# Substitutions in a minibinder against a hemerythrin-like protein

The surface this binder covers is a largely helical face of a bacterial hemerythrin-like domain-containing protein, where aromatic and aliphatic side chains lie among charged ones. The binder has 73 residues and meets this face mainly through the first two of its three helices.

Target sequence: MISIKNSPSEILKINKQNEHILNRYDIPHKSKKSIEKTSYKKDINPDFIVDVLNSFENTENIDHKLFIKYRVPLIIDYLEKSHLYYRTKRLPEIEQNIYNLITKFEDKKPLLYLFHYFFKVYQSELCKHFKEEEEKVFPYALNLYNSVYFKSKADNNLLKTQKKTAIEFMKSHRKQENDLKVLHKAILKYSPPANNLSIYQIILSQLKSFQQDLNLHASIEENVLETKLISLESYLNLK

Starting binder sequence: SESYKEIEDKKIEEVQKEVIEKLEEYKKNGKKLSDEEAELVELLIKMFEKLAGNNKKLKKLLKRIKKLYKAVK

Backbone model:
Amino acid sequence: MISIKNSPSEILKINKQNEHILNRYDIPHKSKKSIEKTSYKKDINPDFIVDVLNSFENTENIDHKLFIKYRVPLIIDYLEKSHLYYRTKRLPEIEQNIYNLITKFEDKKPLLYLFHYFFKVYQSELCKHFKEEEEKVFPYALNLYNSVYFKSKADNNLLKTQKKTAIEFMKSHRKQENDLKVLHKAILKYSPPANNLSIYQIILSQLKSFQQDLNLHASIEENVLETKLISLESYLNLK
Amino acid sequence: SESYKEIEDKKIEEVQKEVIEKLEEYKKNGKKLSDEEAELVELLIKMFEKLAGNNKKLKKLLKRIKKLYKAVK
């Protein structure tokens, strides 16, 4: 169990995949200082980081109730940092390894090209989904929060319009982590020739780790953020 | 922002071209996919249909991939 007293080096010794959480908060990997001390300097909530890290260690049994205590701006910040990290780091790294696999084979099979194409389309659709959330959901969530906690002068007509847009988007939402699970199973089923096994194992590990990351991300969106929005709407009597 | 999106769309189009060229190469040379490869291609095509949704460009491309797949299956 990770605690706020653990250092980044200790956290990474438990599971190297924890780097993906530390990286989106720019927490140095070699630091011997506790997460508590590191978070203070970076204006990061250390309890939140630890809850994320511990949930990431066991994404099969995510207890979203741990996150209810955190306020909407903190949740949105996490989701936005995650979108940026996925777009700029995780997705490009997976795509690069798929490309490296293709270029290593002189006689390139149509299947490898199809894997690459599917991943590029998936990446494009996922990033489009992230952009739409950032434009249609997160501003509404922040305006609701500010109206409740800071008595901001958000117009009720604006809030109703934003709510309608956010609801329409959320109702059309696909579970894009499921698409990634199918791609992972497909690659696993059709193993490469033995001389490329390490590249396939890296890609499989990346896809599994990213699918776990997306499971947590989706759970926080669906079970924490949406729950909080319903509560804020009720408090404001927003129909 | 517009320039970045245009560059990204062009990269996807390049990968699309490579897939089509490879399937056409198989068709021209009389090559066939193995049963295992064909099963995986069918799975990926079905997932592609879900991703394409109502996107007309992706649907048109998917139709071409399906036609080529039937020729090499």

All structures here are computer models, and the effects on binding are predicted by scoring them, not measured. Each candidate carries one or two binder substitutions and is compared with the incumbent, the best design up to that point.

## Candidate 1: K11A and L61N

The pair K11A and L61N is predicted to bind far more weakly than the starting design. Binder K11, in helix 1, has no consistent target partner, whereas L61, in helix 3, rests against target Y117. The candidate cannot be placed reliably, so its contacts are unknown. Losing a hydrophobic neighbour of Y117 could be costly, but the two effects cannot be separated.

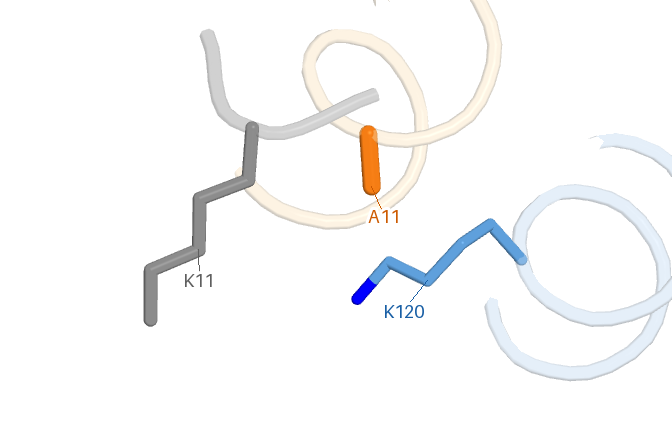
K11A near target K120, with the variant overlaid on the earlier pose; in close-ups the old side chain is gray, the new one orange and target residues blue. In every panel, a dashed line is a polar contact in that particular model; only those that persist from model to model count as bonds in the text.

## Candidate 2: L40M

L40M scores about level with the incumbent. The leucine, in helix 2, lies against target L111, A186 and Y190, and the longer methionine also reaches F115 and K189. Other binder residues gain contact with target L111, while binder L51 loses target F118 and Y122. These changes may offset one another, and the starting design stays.

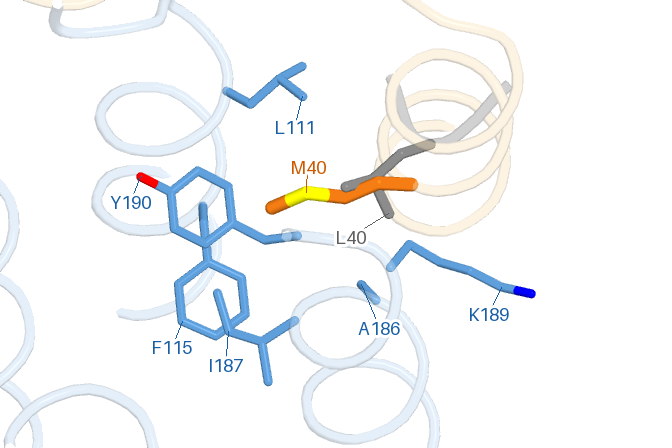
L40M among target L111, F115, A186, K189 and Y190.

## Candidate 3: E39H

E39H is expected to hurt binding. The glutamate in helix 2 forms a salt bridge with target K189, which a mostly neutral histidine cannot reproduce. That loss is a plausible cause, although the model gives no dependable arrangement to confirm it.

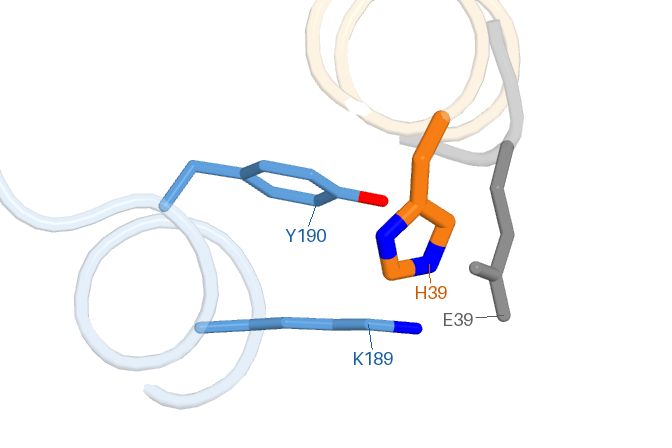
E39H near target K189 and Y190, with the variant overlaid on the earlier pose.

## Candidate 4: V15H

V15H is inferior by the score. The valine in helix 1 sits against target H116 and Y117, and a larger, polar ring may fit poorly there. This remains an inference, since the candidate's position on the target is uncertain. The starting design is still the incumbent.

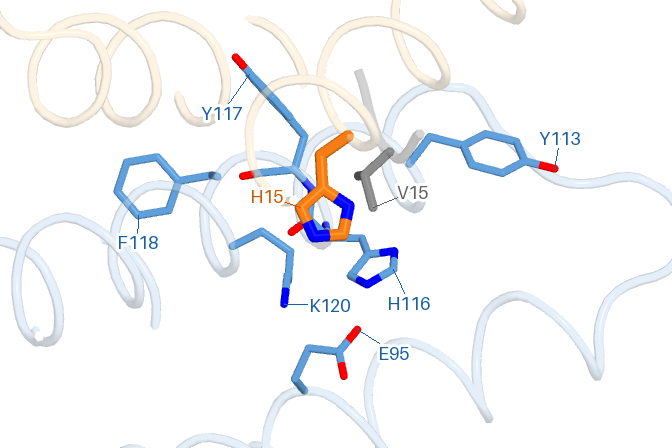
V15H near target Y113, H116, Y117 and K120, with the variant overlaid on the earlier pose.

## Candidate 5: M47K

With M47K, the binder is predicted to bind far more tightly. The methionine in helix 2 touches target F118, D179 and V182. Lysine lays its hydrocarbon stem against target F118 and V121 and forms salt bridges with E125 and D179. The site lies where a hydrophobic patch meets acidic residues, which probably favors a nonpolar stem with a polar tip.

The whole binder also shifts. Its V15 gains target V121, and its E18 meets target Y117 and pairs with K120. Meanwhile binder Q16 leaves target Y117, and binder V19 leaves target Y113 and L114. The gain may therefore reflect the new arrangement as well as the local chemistry. This candidate becomes the incumbent.

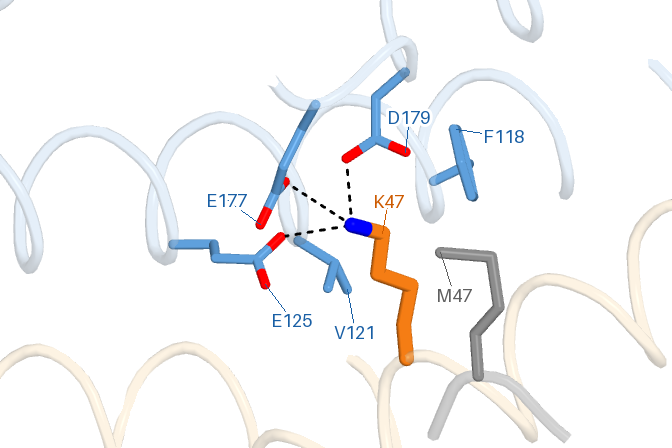
M47K among target F118, V121, E125, E177 and D179, with the old binder overlaid on the new pose.

## Candidate 6: E8H

E8H scores above the incumbent. In the shifted arrangement, this helix 1 glutamate hydrogen-bonds to target S124. Histidine keeps that bond and adds packing against target S124, E125 and K128, while binder K11 also comes to touch S124. Broader contact, and perhaps the removal of a negative charge near E125, may explain the gain. E8H is carried forward with M47K.

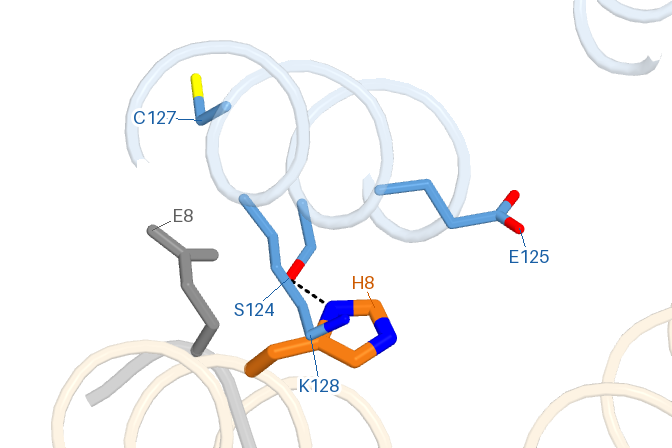
E8H beside target S124, E125 and K128.

## Candidate 7: L40M and L51N

Together, L40M and L51N are expected to give a stronger binder. Both lie in helix 2. Binder L40 now contacts target L111, L114, F115 and Y190, whereas methionine settles against L114, F115 and F118. Binder L51 merely rests against the acidic target E125, and asparagine adds a hydrogen bond to it.

Each replacement seems chemically suited to its surroundings, but neither can claim the credit. L40M alone made little difference in candidate 2, yet that test came before the binder shifted. Both substitutions enter the incumbent.

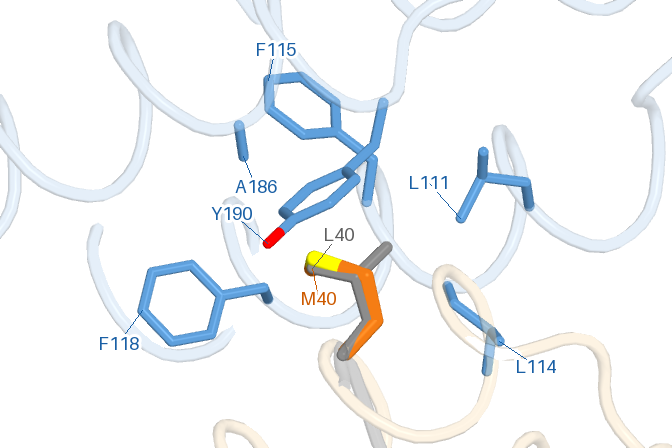
L40M among target L111, L114, F115, F118 and Y190.

## Candidate 8: K47Q

K47Q leaves the score essentially unchanged. In the incumbent, binder K47 forms salt bridges with target E125, E177 and D179. Glutamine gives these up, but keeps the packing on F118 and V121 and hydrogen-bonds to the F118 backbone. Binder K50 takes up a salt bridge with target E125, though it also approaches the like-charged target K175.

A positive charge at position 47 thus appears dispensable in this setting, perhaps because a neighbour compensates. The incumbent keeps its lysine.

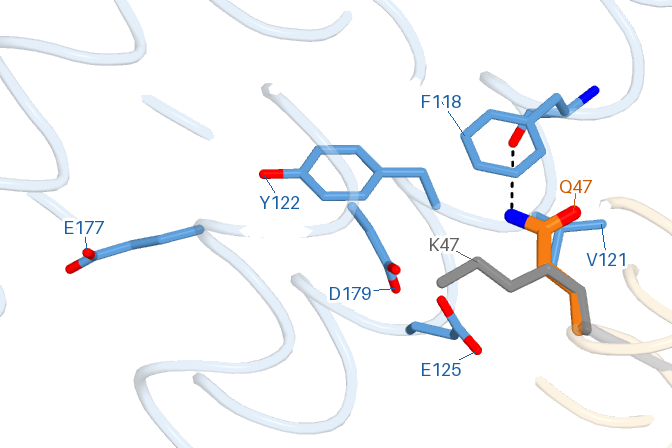
K47Q among target F118, V121, E125, E177 and D179.

## Candidate 9: L44F

L44F is predicted to weaken binding. Leucine and phenylalanine at this helix 2 position touch the same target residues: L114, Y117 and F118. The differences appear nearby. Binder E18 trades its salt bridge with target K120 for a hydrogen bond to Y117, and binder V19 and V41 lose target Y117 and L114, respectively. The larger ring probably disturbs a site that leucine already fills, so it is not adopted.

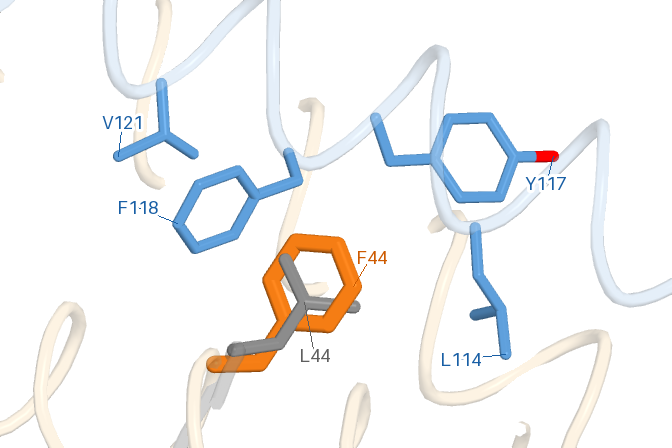
L44F against target L114, Y117 and F118.

## Candidate 10: K22D

K22D is expected neither to help nor to hurt. The lysine in helix 1 lies along target Y113, while the shorter aspartate touches and hydrogen-bonds to Y117. One tyrosine contact seems to stand in for another despite the reversed charge, and the incumbent stays.

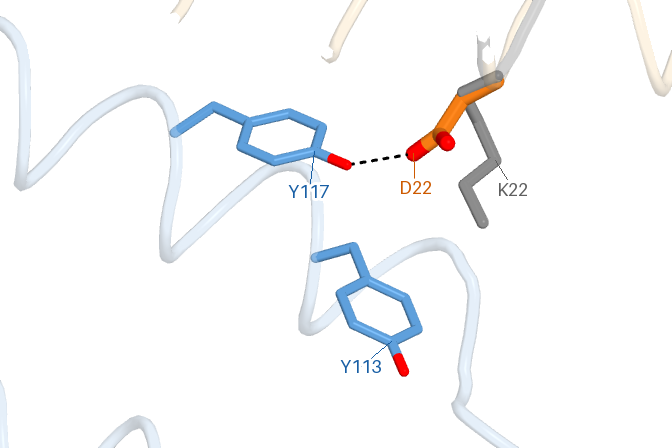
K22D near target Y113 and Y117.

## Candidate 11: Y4L

Y4L ties with the incumbent by the score. Near the start of helix 1, the tyrosine leans on target K128 and K131. Leucine retains only K131, and binder H8 loses its hydrogen bond to the backbone of target S124. These peripheral contacts appear to contribute little. Tyrosine is kept.

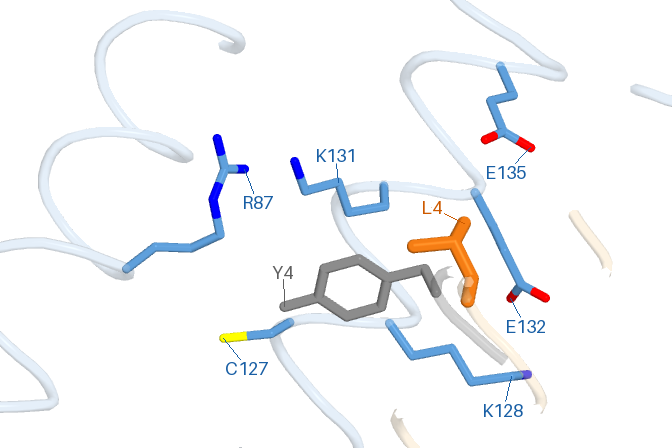
Y4L beside target K128 and K131.

## Candidate 12: E37M and L43K

The combination of E37M and L43K scores much like the incumbent. In helix 2, binder E37 touches target L111 and L114, and methionine adds P110. Lysine at position 43 preserves the leucine's contacts with target F118 and V182, presumably through its stem. Both may be neutral, or their effects may cancel. Neither is carried forward.

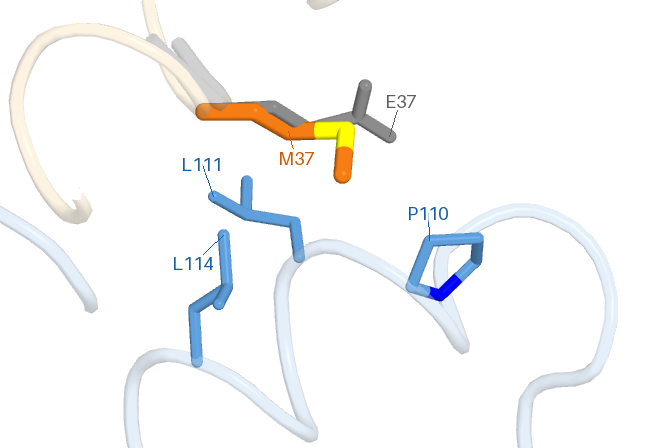
E37M against target P110, L111 and L114.

## Candidate 13: Y4I

Y4I makes no appreciable difference to predicted binding. Isoleucine maintains the tyrosine's contact with target K128 and K131, although binder Y26 loses target P110 at the far end of the interface. An aromatic ring seems unnecessary at position 4, but the incumbent stands.

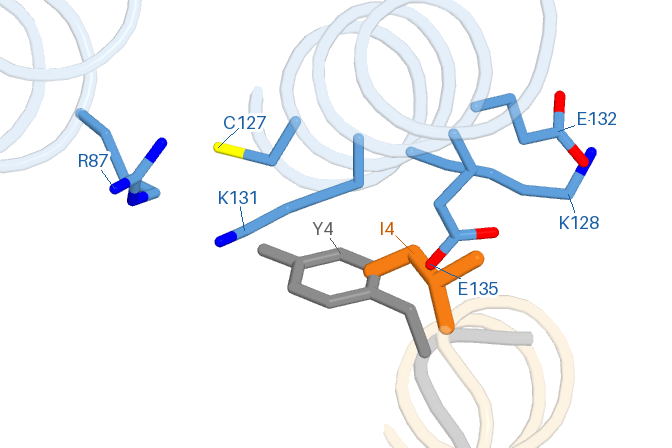
Y4I beside target K128 and K131.

## Candidate 14: E37Q

E37Q is neither superior nor inferior by the score. Glutamine touches target L111 and L114 just as glutamate does, and binder Y26 again loses target P110. With nonpolar partners at this position, the charge probably has little to do. The substitution is set aside.

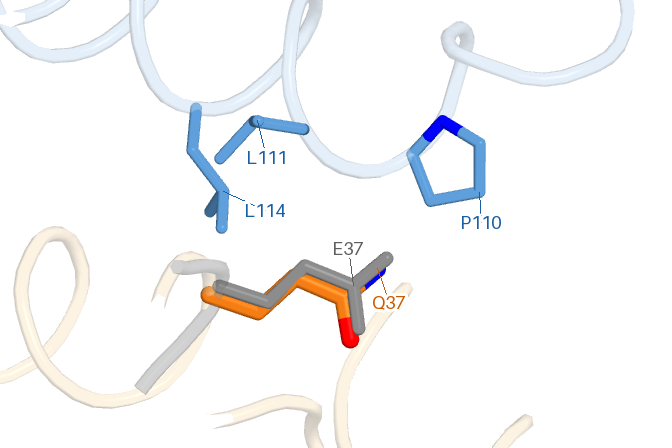
E37Q near target P110, L111 and L114.

## Candidate 15: Y4V and K11R

With Y4V and K11R, the binder is predicted to bind about as tightly as before. Valine still reaches target K128 and K131, and arginine rests on target S124 as the lysine does. The helix 1 pair preserves these contacts without adding any, and the incumbent remains.

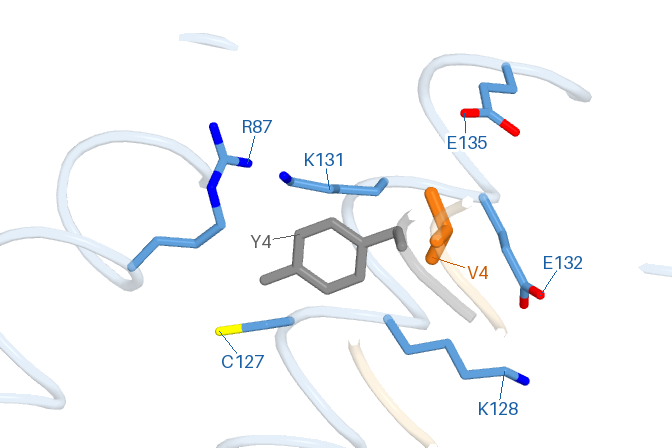
Y4V beside target K128 and K131.

## Candidate 16: E18Q

E18Q scores on a par with the incumbent. Both side chains extend from helix 1 to lie against target Y117, and the salt bridge with target K120 becomes a hydrogen bond. A neutral polar partner for that lysine seems sufficient. Glutamate stays.

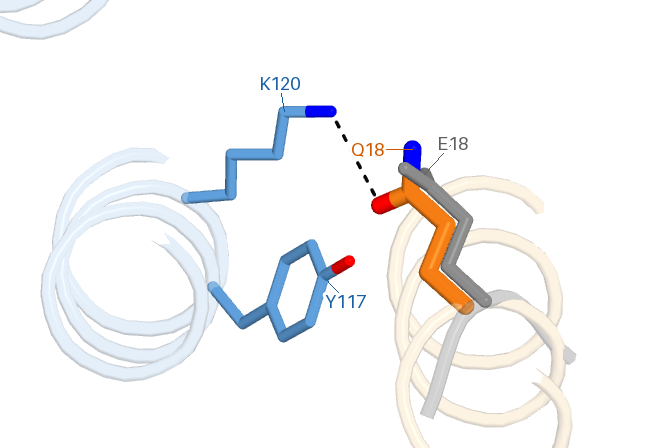
E18Q beside target Y117 and K120.

## Candidate 17: K47W

K47W is expected to be a much weaker binder. Tryptophan keeps contact with target F118 and V121, adds Y122 and hydrogen-bonds to D179, but the lysine's salt bridges disappear. Binder N51 loses its packing on target E125, and binder K50 approaches target K175.

Lost charge alone is an unlikely explanation, because glutamine is tolerated here and also brings K50 near K175. More probably, the bulky, rigid ring suits this acidic border poorly, and this time K50 gains no compensating bridge to E125. Lysine is retained.

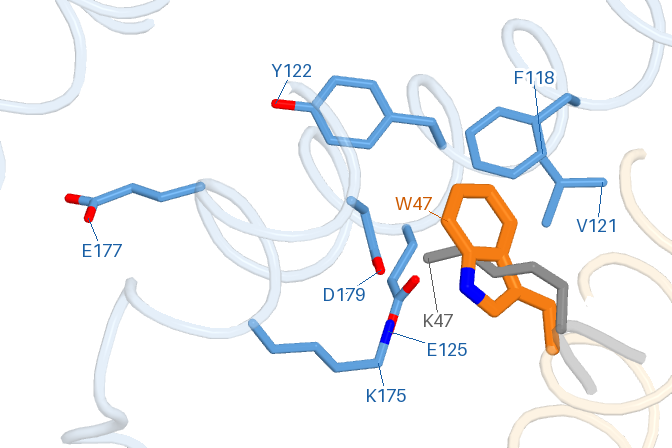
K47W among target F118, V121, Y122, E125, K175 and D179.

## Candidate 18: E37W

E37W leaves predicted binding about where it was. Tryptophan keeps the glutamate's contacts with target L111 and L114 and extends to P110. The position seems to have room for a large side chain without rewarding it, and the incumbent holds.

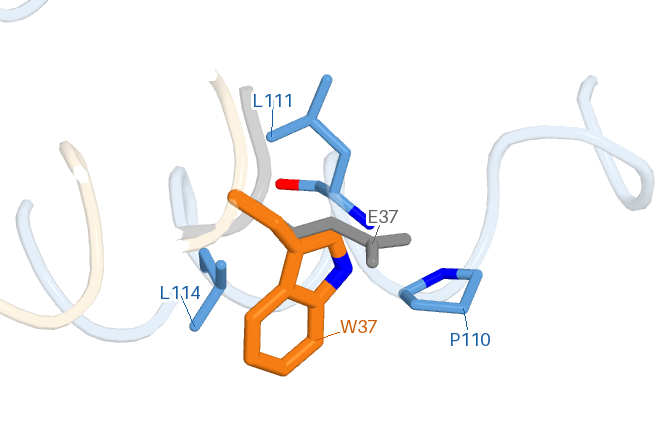
E37W against target P110, L111 and L114.

## The resulting design and what the target favors

The best design is candidate 7, which carries E8H, L40M, M47K and L51N. It scores far above the starting design, and its interface is modelled with confidence.

Final binder sequence: SESYKEIHDKKIEEVQKEVIEKLEEYKKNGKKLSDEEAEMVELLIKKFEKNAGNNKKLKKLLKRIKKLYKAVK

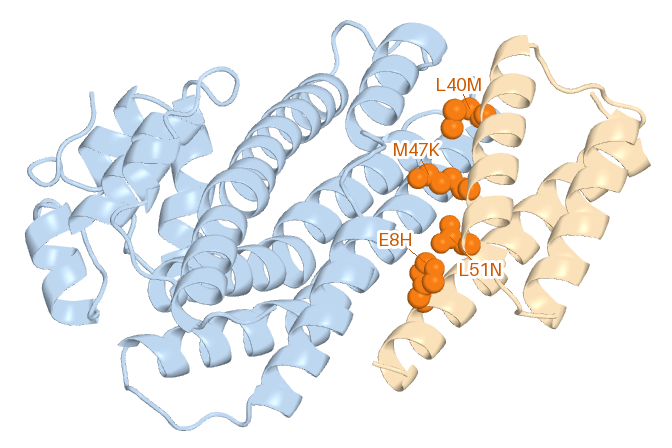
The whole final complex, with the target pale blue, the binder pale orange and the side chains that differ from the start as orange spheres.

The predictions favor a hydrophobic centre in which binder V15, V19, M40, V41, L43 and L44 cover target L114, F115, Y117, F118 and V121. Aliphatic side chains suit it, and added bulk is a risk: phenylalanine at 44 is expected to hurt, as is histidine at 15 in the starting design. That design also fares worse with E39H or with K11A and L61N together, though neither is tested after the binder shifts.

At the rim, binder positions 4, 18, 22 and 37 accept the replacements tried, and extra hydrophobic contact at 37 brings no predicted benefit. Position 8 is more responsive, favoring histidine over glutamate against target S124, E125 and K128.

The largest predicted gain comes where the hydrophobic centre meets target E125, E177 and D179. Binder position 47 favors a slender, flexible side chain with a polar tip, such as lysine or glutamine, and tryptophan is to be avoided. Beside it, asparagine at 51 offers E125 a hydrogen bond and is favored in combination with methionine at 40.